# Substitutions in a minibinder against a Bacteroides DUF2867 domain-containing protein

Target sequence: MKEESLLHFDNSDYDYIDSYKYTIIDKKNRIDIPEIVKAFAKPGPKWFEGLFSLRNKIASLFKLKTPAMVVKKEDNGSNKYEVGTQAGIFKVYGKTATEIILGEDDKHLDLRISLLLEQSKYNENEKKITVTTIVKLNNKIGKYYFFIIKPFHRTIVPLILKRNFKQLESEINA

Starting binder sequence: DDDFDFDFENDEDFQEMLFELMQKLFEALEKAIKNGKDPDELADDFEEILEKLGDKYGEEYVSHFKSEFIDNFNNN

A model of the two together, with the target as the first chain:
Amino acid sequence: MKEESLLHFDNSDYDYIDSYKYTIIDKKNRIDIPEIVKAFAKPGPKWFEGLFSLRNKIASLFKLKTPAMVVKKEDNGSNKYEVGTQAGIFKVYGKTATEIILGEDDKHLDLRISLLLEQSKYNENEKKITVTTIVKLNNKIGKYYFFIIKPFHRTIVPLILKRNFKQLESEINA
Amino acid sequence: DDDFDFDFENDEDFQEMLFELMQKLFEALEKAIKNGKDPDELADDFEEILEKLGDKYGEEYVSHFKSEFIDNFNNN
């Protein structure tokens, strides 16, 4: 699966990968990549925002890029997500009709996230969303930072994504 | 529907534990770097932090993170 995706780092391998899959009912065939990106980028609950803010404060102390260093555009309707533009705090590195690659490069670590949308083979009303993250560790600071963050990521991110994609499902079928 | 949701959104103790755990782990890393200690030697410090938070908040919440940190040492 990952070998047939756009997901990669130019001229290097990744140091870490994970992948989470979600099933969503789309009776009216309304889900496309822009809708997936919007759901992915939605703010989490308040407790997660507090934790995310702590993470950003810590990252700043270690001289990593933070969302505050990236202009967050409150779009008034533009959701095309073309290569080279921003999708929330991430750049768009690649896009097809069924996949978008988001990410950021930093001197300590590089990040790519694939959002892949596939039609279910077994149910025409059902689509699968696969969220895959790869990380490249560029130095010891990045390695130690990620060592601490990784358990939080593996515990929290799947739950937040499940919440956001269930909300998307509810909105499109309402 | 086999749903294994933990209702983390309504568990304020779990939310507080997450915040405190992240804070203490990064404080330990920052101290190690400042004092010239090899951060690779932080396993015991991290385990002590998890044990103290388990005593404070409940072992069930920290046991998952203990498992993830063991995986980190074995898979990195």

All structures and binding effects described here were predicted by computation, and none was measured.

## Tyrosine in place of Phe73

Binder Phe73, in helix 3, lay against target Phe147. With tyrosine there, the target was predicted to be held about as tightly as by the starting design, which was retained. The ring still met Phe147, and the added hydroxyl apparently contributed little.

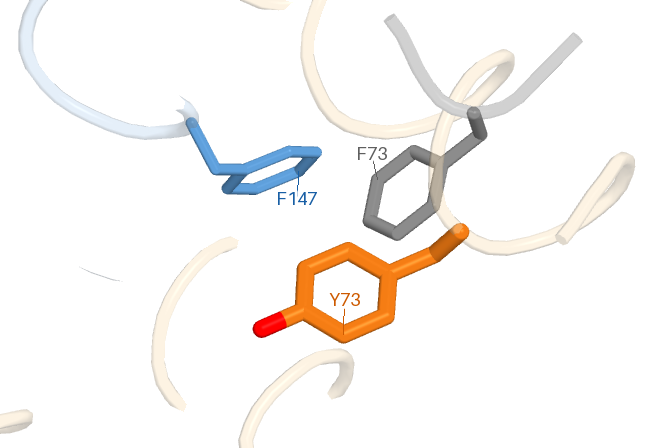
Tyrosine in place of Phe73 beside target Phe147, with the old side chain gray, the new one orange and target residues blue. In every panel, a dashed line is a polar contact in that particular model; the text counts only contacts that most of the models share.

## Tyrosine in place of Phe69

Binder Phe69, also in helix 3, contacted target Phe147 and Pro151. Once tyrosine was introduced, the predicted interaction strengthened, and this became the best design so far. Tyr69 kept those contacts, reached target Ile148 and hydrogen-bonded to its backbone. That bond probably outweighed the loss of binder Asn72's hydrogen bonds and of binder Leu25's contact with target Phe152.

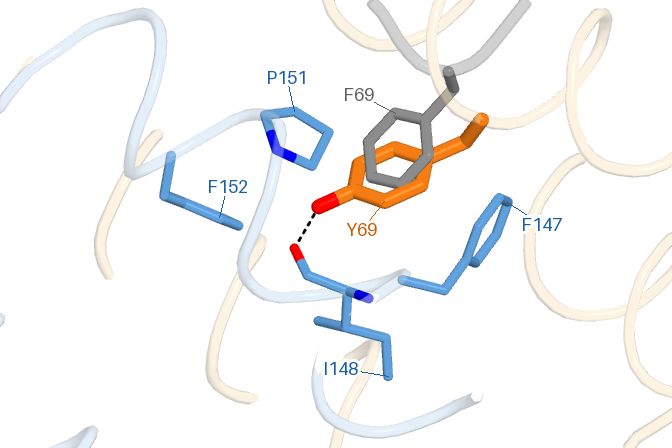
Tyrosine in place of Phe69, with target Phe147, Ile148, Pro151 and Phe152.

## Tyrosine in place of Leu25

Binder Leu25, in helix 1, rested on target Ile148. Set against the best design so far, the tyrosine variant was a far weaker predicted binder and was dropped. No reliable bound arrangement emerged, perhaps because the larger ring did not fit.

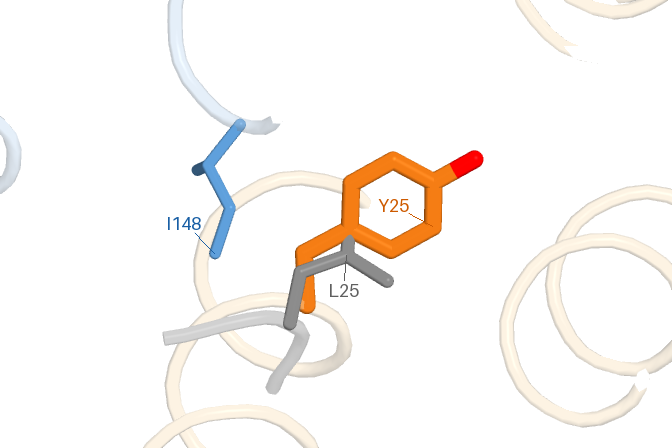
Tyrosine in place of Leu25, with target Ile148.

## Tryptophan in place of Phe73

With Tyr69 present, binder Phe73 touched target Tyr144 and Phe147. Predicted binding by the tryptophan variant resembled that of the best design so far, so phenylalanine stayed. Trp73 met the same residues, suggesting that extra ring area was tolerated but unnecessary.

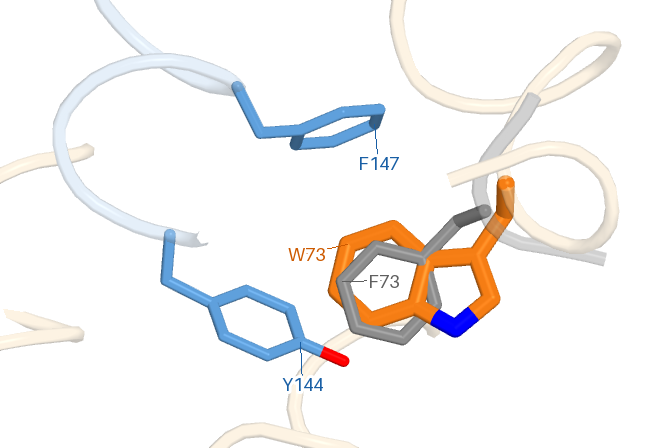
Tryptophan in place of Phe73, with target Tyr144 and Phe147.

## Phenylalanine in place of Leu18, leucine in place of Phe26, tyrosine in place of Phe65

In binder helix 1, Leu18 contacted target Phe152 and Ile156, and Phe26 nestled among target Ile58, Phe62, Tyr145, Ile148 and Ile149. Binder Phe65, in helix 3, covered target Pro151, Phe152 and Thr155. This design was predicted to bind far more loosely than the best so far and was discarded. It could not be placed reliably on the target. Reshaping these hydrophobic side chains may have spoiled the fit, though none was tested alone.

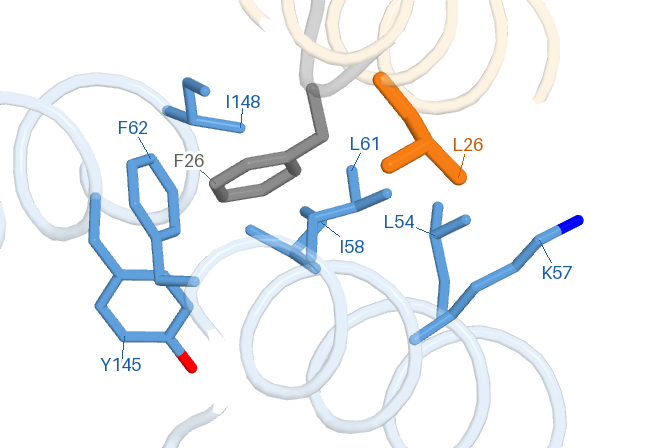
Leucine in place of Phe26, with target residues including Ile58, Phe62, Tyr145 and Ile148.

## Isoleucine in place of Phe4, leucine in place of Phe19, arginine in place of Met22

Phe4, in the binder's N-terminal loop, touched target Thr155. In helix 1, Phe19 lay on target Gly50, Leu51 and Leu54, and Met22 on target Leu51, Leu54, Arg55, Ile58 and Phe152. Versus the best design so far, predicted binding was much worse, and the substitutions were rejected.

The binder docked differently, leaving Ile4 and Leu19 without lasting contacts. Arg22 met target Phe147, Ile148 and Pro151, hydrogen-bonding to the Phe147 backbone. Its charge plausibly suited methionine's largely nonpolar site poorly, but its effect was not isolated.

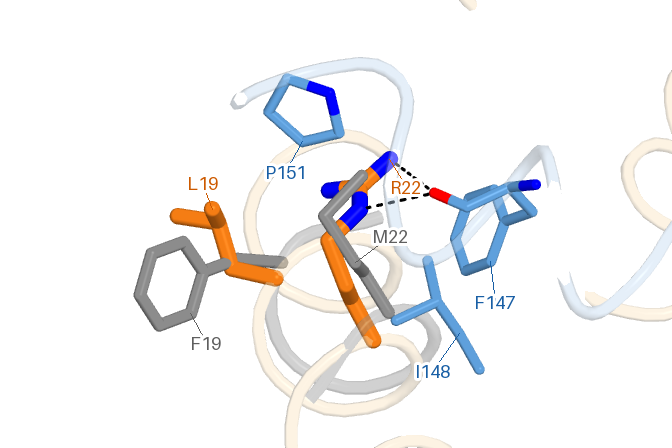
Arginine in place of Met22 and leucine in place of Phe19, with the old binder overlaid on the new pose near target Phe147, Ile148 and Pro151.

## Tyrosine in place of Gln15, alanine in place of Ile33, tryptophan in place of Phe73

In helix 1, binder Gln15 touched target Trp47 and binder Ile33 touched target Phe62, while Phe73 met target Tyr144 and Phe147. With these substitutions, the target was predicted to be held far more weakly, so none was kept. Each position retained its partners, and the contacts offered no clear explanation. Because Trp73 alone had been neutral, position 15 or 33 was the likelier cause.

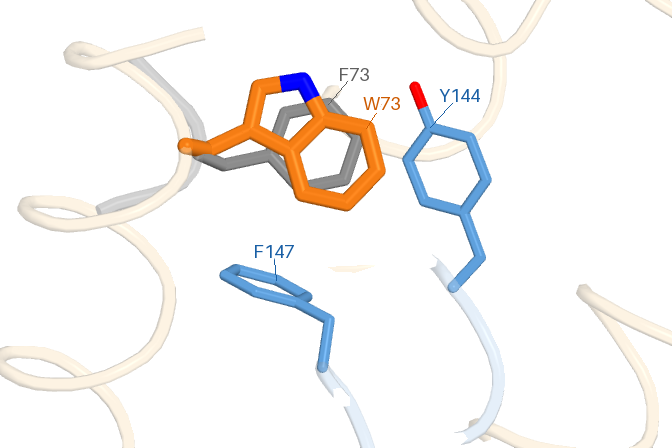
Tryptophan in place of Phe73, with target Tyr144 and Phe147.

## Serine in place of Gln15

Binder Gln15 lay against target Trp47. Once serine replaced it, the predicted interaction was severely undermined, and glutamine was retained. Ser15 still touched Trp47, and binder Leu18 gained target Leu51, so the contacts did not explain the loss. Glutamine may have covered the indole ring better or stabilized the helix.

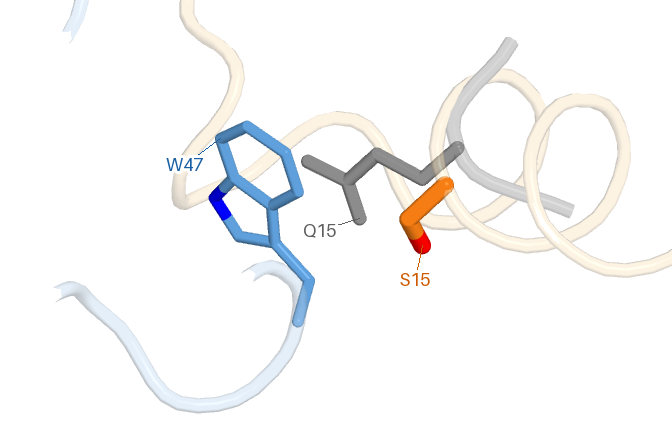
Serine in place of Gln15, with target Trp47.

## Aspartate in place of Glu9, tyrosine in place of Met22 and Phe46

Binder Glu9, in the N-terminal loop, grazed target Trp47, Leu159 and Arg163. Met22 sat between target Leu51, Phe152 and their neighbors, and binder Phe46, in helix 2, contacted target Phe147 and Ile148. Set against the best design so far, this was a much weaker predicted binder and was abandoned.

Asp9 hydrogen-bonded to Trp47 and formed a salt bridge with Arg163, Tyr22 bonded to the backbone of Ile148 and Phe152, and Tyr46 traded Ile148 for target Pro151. However, the binder shifted, pulling its Leu18, Leu21 and Leu25 off Phe152 and Ile148. The polar gains apparently could not repay that lost packing.

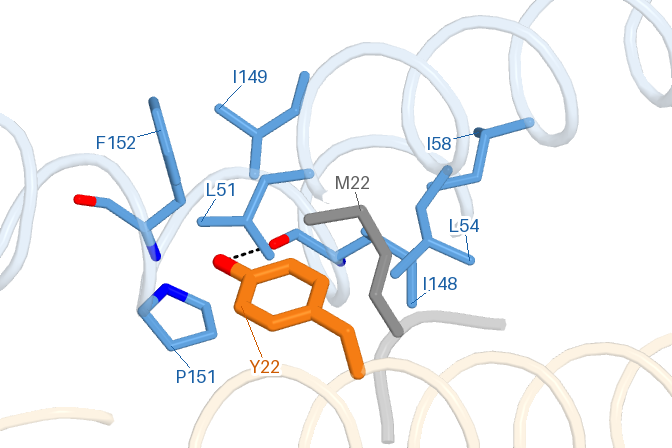
Tyrosine in place of Met22, with target residues including Leu51, Ile148 and Phe152.

## Arginine in place of Leu21, valine in place of Phe46, isoleucine in place of Tyr69

Binder Leu21, in helix 1, touched target Phe152. Phe46 and Tyr69 shared target Phe147 and Ile148, with Tyr69 also contacting Pro151 and bonding to the Ile148 backbone. Predicted binding trailed far behind that of the best design so far, which stood. No dependable complex emerged. Removing rings and a hydrogen bond while adding charge to a hydrophobic face could each have contributed.

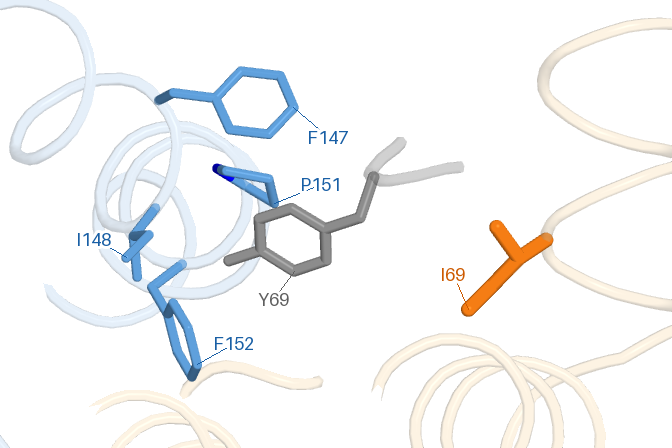
Isoleucine in place of Tyr69, with the variant overlaid on the earlier pose near target Phe147, Ile148, Pro151 and Phe152.

## Glutamine in place of Glu9, arginine in place of His64, tyrosine in place of Phe73

Binder Glu9 only brushed the target, His64 in helix 3 hydrogen-bonded to target Thr155, and Phe73 met target Tyr144 and Phe147. This design was predicted to bind much like the best so far and was not carried forward. Gln9 remained marginal, Arg64 preserved the hydrogen bond, and Tyr73 kept Phe147, suggesting tolerance at these positions.

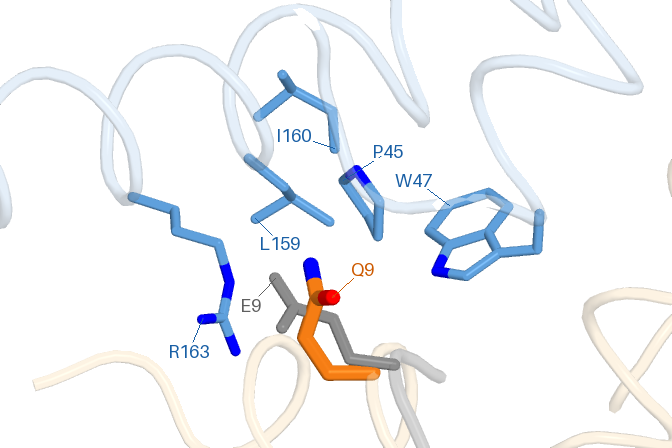
Glutamine in place of Glu9, with target residues including Trp47, Leu159 and Arg163.

## Arginine in place of Tyr69

Binder Tyr69 lay against target Phe147, Ile148 and Pro151, bonded to the Ile148 backbone. Versus the best design so far, the arginine variant had far worse predicted binding and was rejected. Arg69 merely grazed target Arg154, the binder shifted, and its Phe26 lost target Tyr145 and Ile149. A flexible, charged chain apparently could not replace a ring on this nonpolar patch.

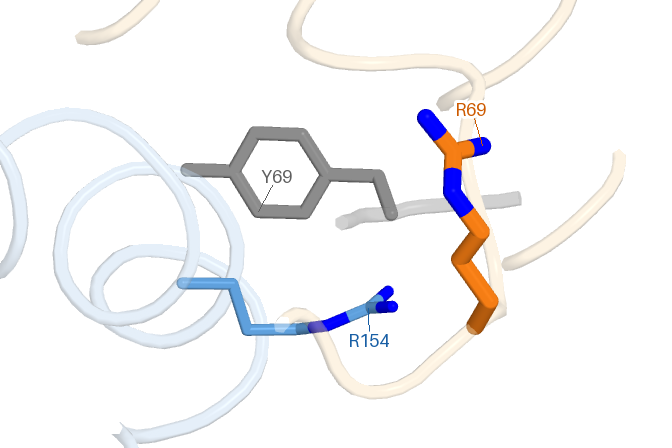
Arginine in place of Tyr69, with the old binder overlaid on the new pose near target Arg154.

## Methionine in place of Phe19, leucine in place of Asp40 and Phe65

Binder Phe19 covered target Gly50, Leu51 and Leu54, and Phe65 covered target Pro151, Phe152 and Thr155. Binder Asp40, in helix 2, formed a salt bridge with target Lys140 and a hydrogen bond with target Tyr144. With these substitutions, the predicted hold on the target was far weaker, and none was adopted. Met19 kept its partners, but Leu40 exchanged the polar bonds for packing on Tyr144, and Leu65 reached only Pro151. Either loss could have mattered.

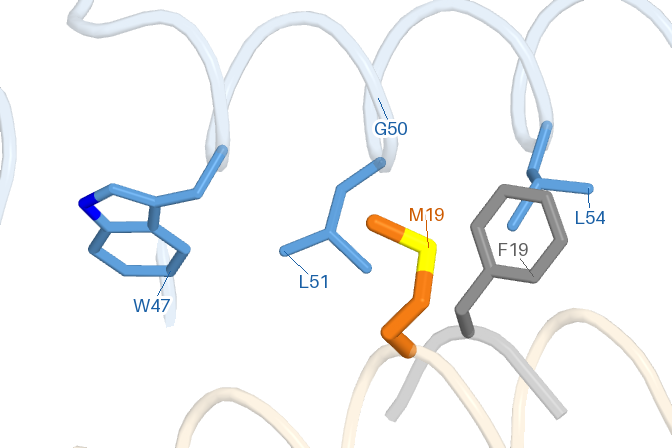
Methionine in place of Phe19, with target Trp47, Gly50, Leu51 and Leu54.

## Tryptophan in place of Phe8, phenylalanine in place of Met22, valine in place of Phe65

Phe8, in the binder's N-terminal loop, contacted target Trp47 and Leu159, while Met22 and Phe65 both bordered target Phe152. Once the substitutions were made, the predicted interaction weakened, and they were set aside. The binder shifted, Trp8 had no stable contact, and Val65 kept only target Thr155. Phe22 left target Leu54, Arg55 and Ile58 for Ile148, Pro151 and Ile156. As with tyrosine, a ring at 22 may have displaced helix 1, although other substitutions accompanied both.

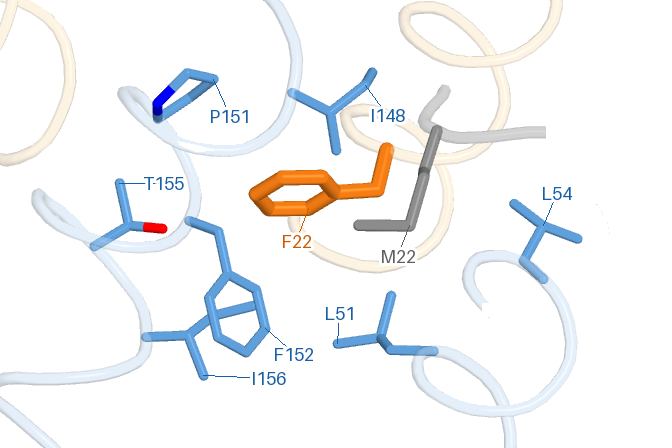
Phenylalanine in place of Met22, with target residues including Leu51, Ile148, Pro151 and Phe152.

## Isoleucine in place of Pro39, leucine in place of Asn72, glutamine in place of Asn76

Binder Pro39, in helix 2, touched target Tyr144. Asn72, in helix 3, scarcely reached target Phe147, and the binder's C-terminal Asn76 made no lasting contact. Set against the best design so far, this was a stronger predicted binder, and all three substitutions were kept.

Each new side chain contacted Phe147. Ile39 also retained Tyr144, and Leu72 reached target Lys150 and Pro151. The hydrogen bond to Tyr144 passed from binder Asp40 to Asp38. Fuller burial of Phe147 probably explained the gain, though no single substitution could be credited.

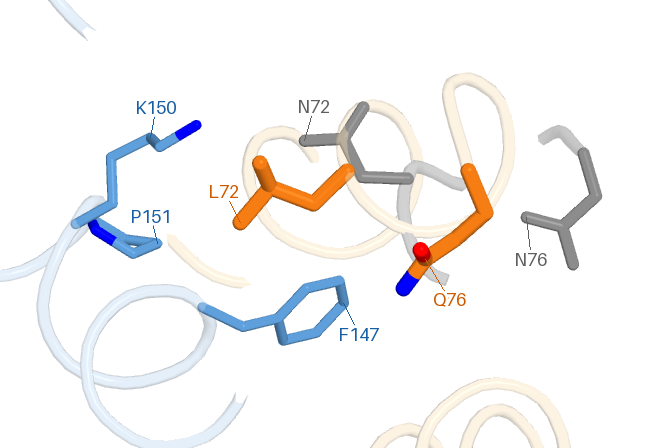
Leucine in place of Asn72 and glutamine in place of Asn76, with target Phe147, Lys150 and Pro151.

## What the predictions favored

The best design overall carried Ile39, Tyr69, Leu72 and Gln76. It was predicted to bind far better than the starting design, with a confidently modelled interface.

Final binder sequence: DDDFDFDFENDEDFQEMLFELMQKLFEALEKAIKNGKDIDELADDFEEILEKLGDKYGEEYVSHFKSEYIDLFNNQ

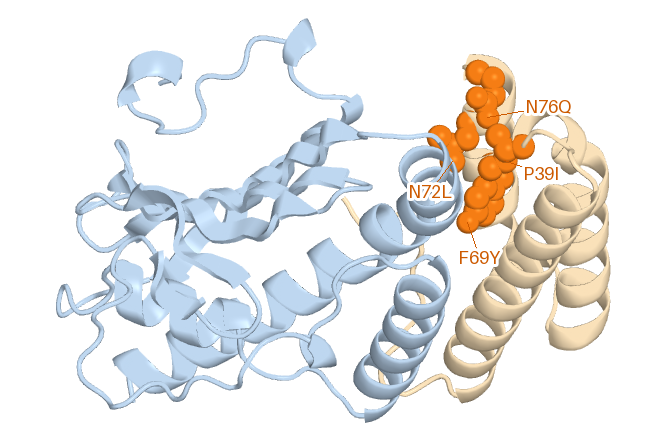
The final complex, with the target pale blue, the binder pale orange and the substituted side chains as orange spheres.

The predictions favored a broad hydrophobic face. In binder helix 1, Leu18, Phe19, Leu21, Met22, Leu25, Phe26 and Leu29 covered the target surface formed by Leu51, Leu54, Ile58, Phe62, Ile148 and Phe152. Binder Ile39, Phe46, Phe65 and Leu72 extended this packing across target Phe147 and Pro151. Position 69 did best with tyrosine, which combined a ring with a hydrogen bond to the target backbone. Glutamine was preferred at 15, whereas 73 accepted any aromatic residue tried and 9 and 64 tolerated the polar exchanges made together.

The clearest substitutions to avoid were tyrosine at 25, serine at 15 and arginine at 69. Designs replacing Phe19, Met22, Phe26, Phe46 or Phe65 also had weaker predicted binding, though always alongside other changes. Overall, the predictions favored preserving this core and adding packing around target Phe147.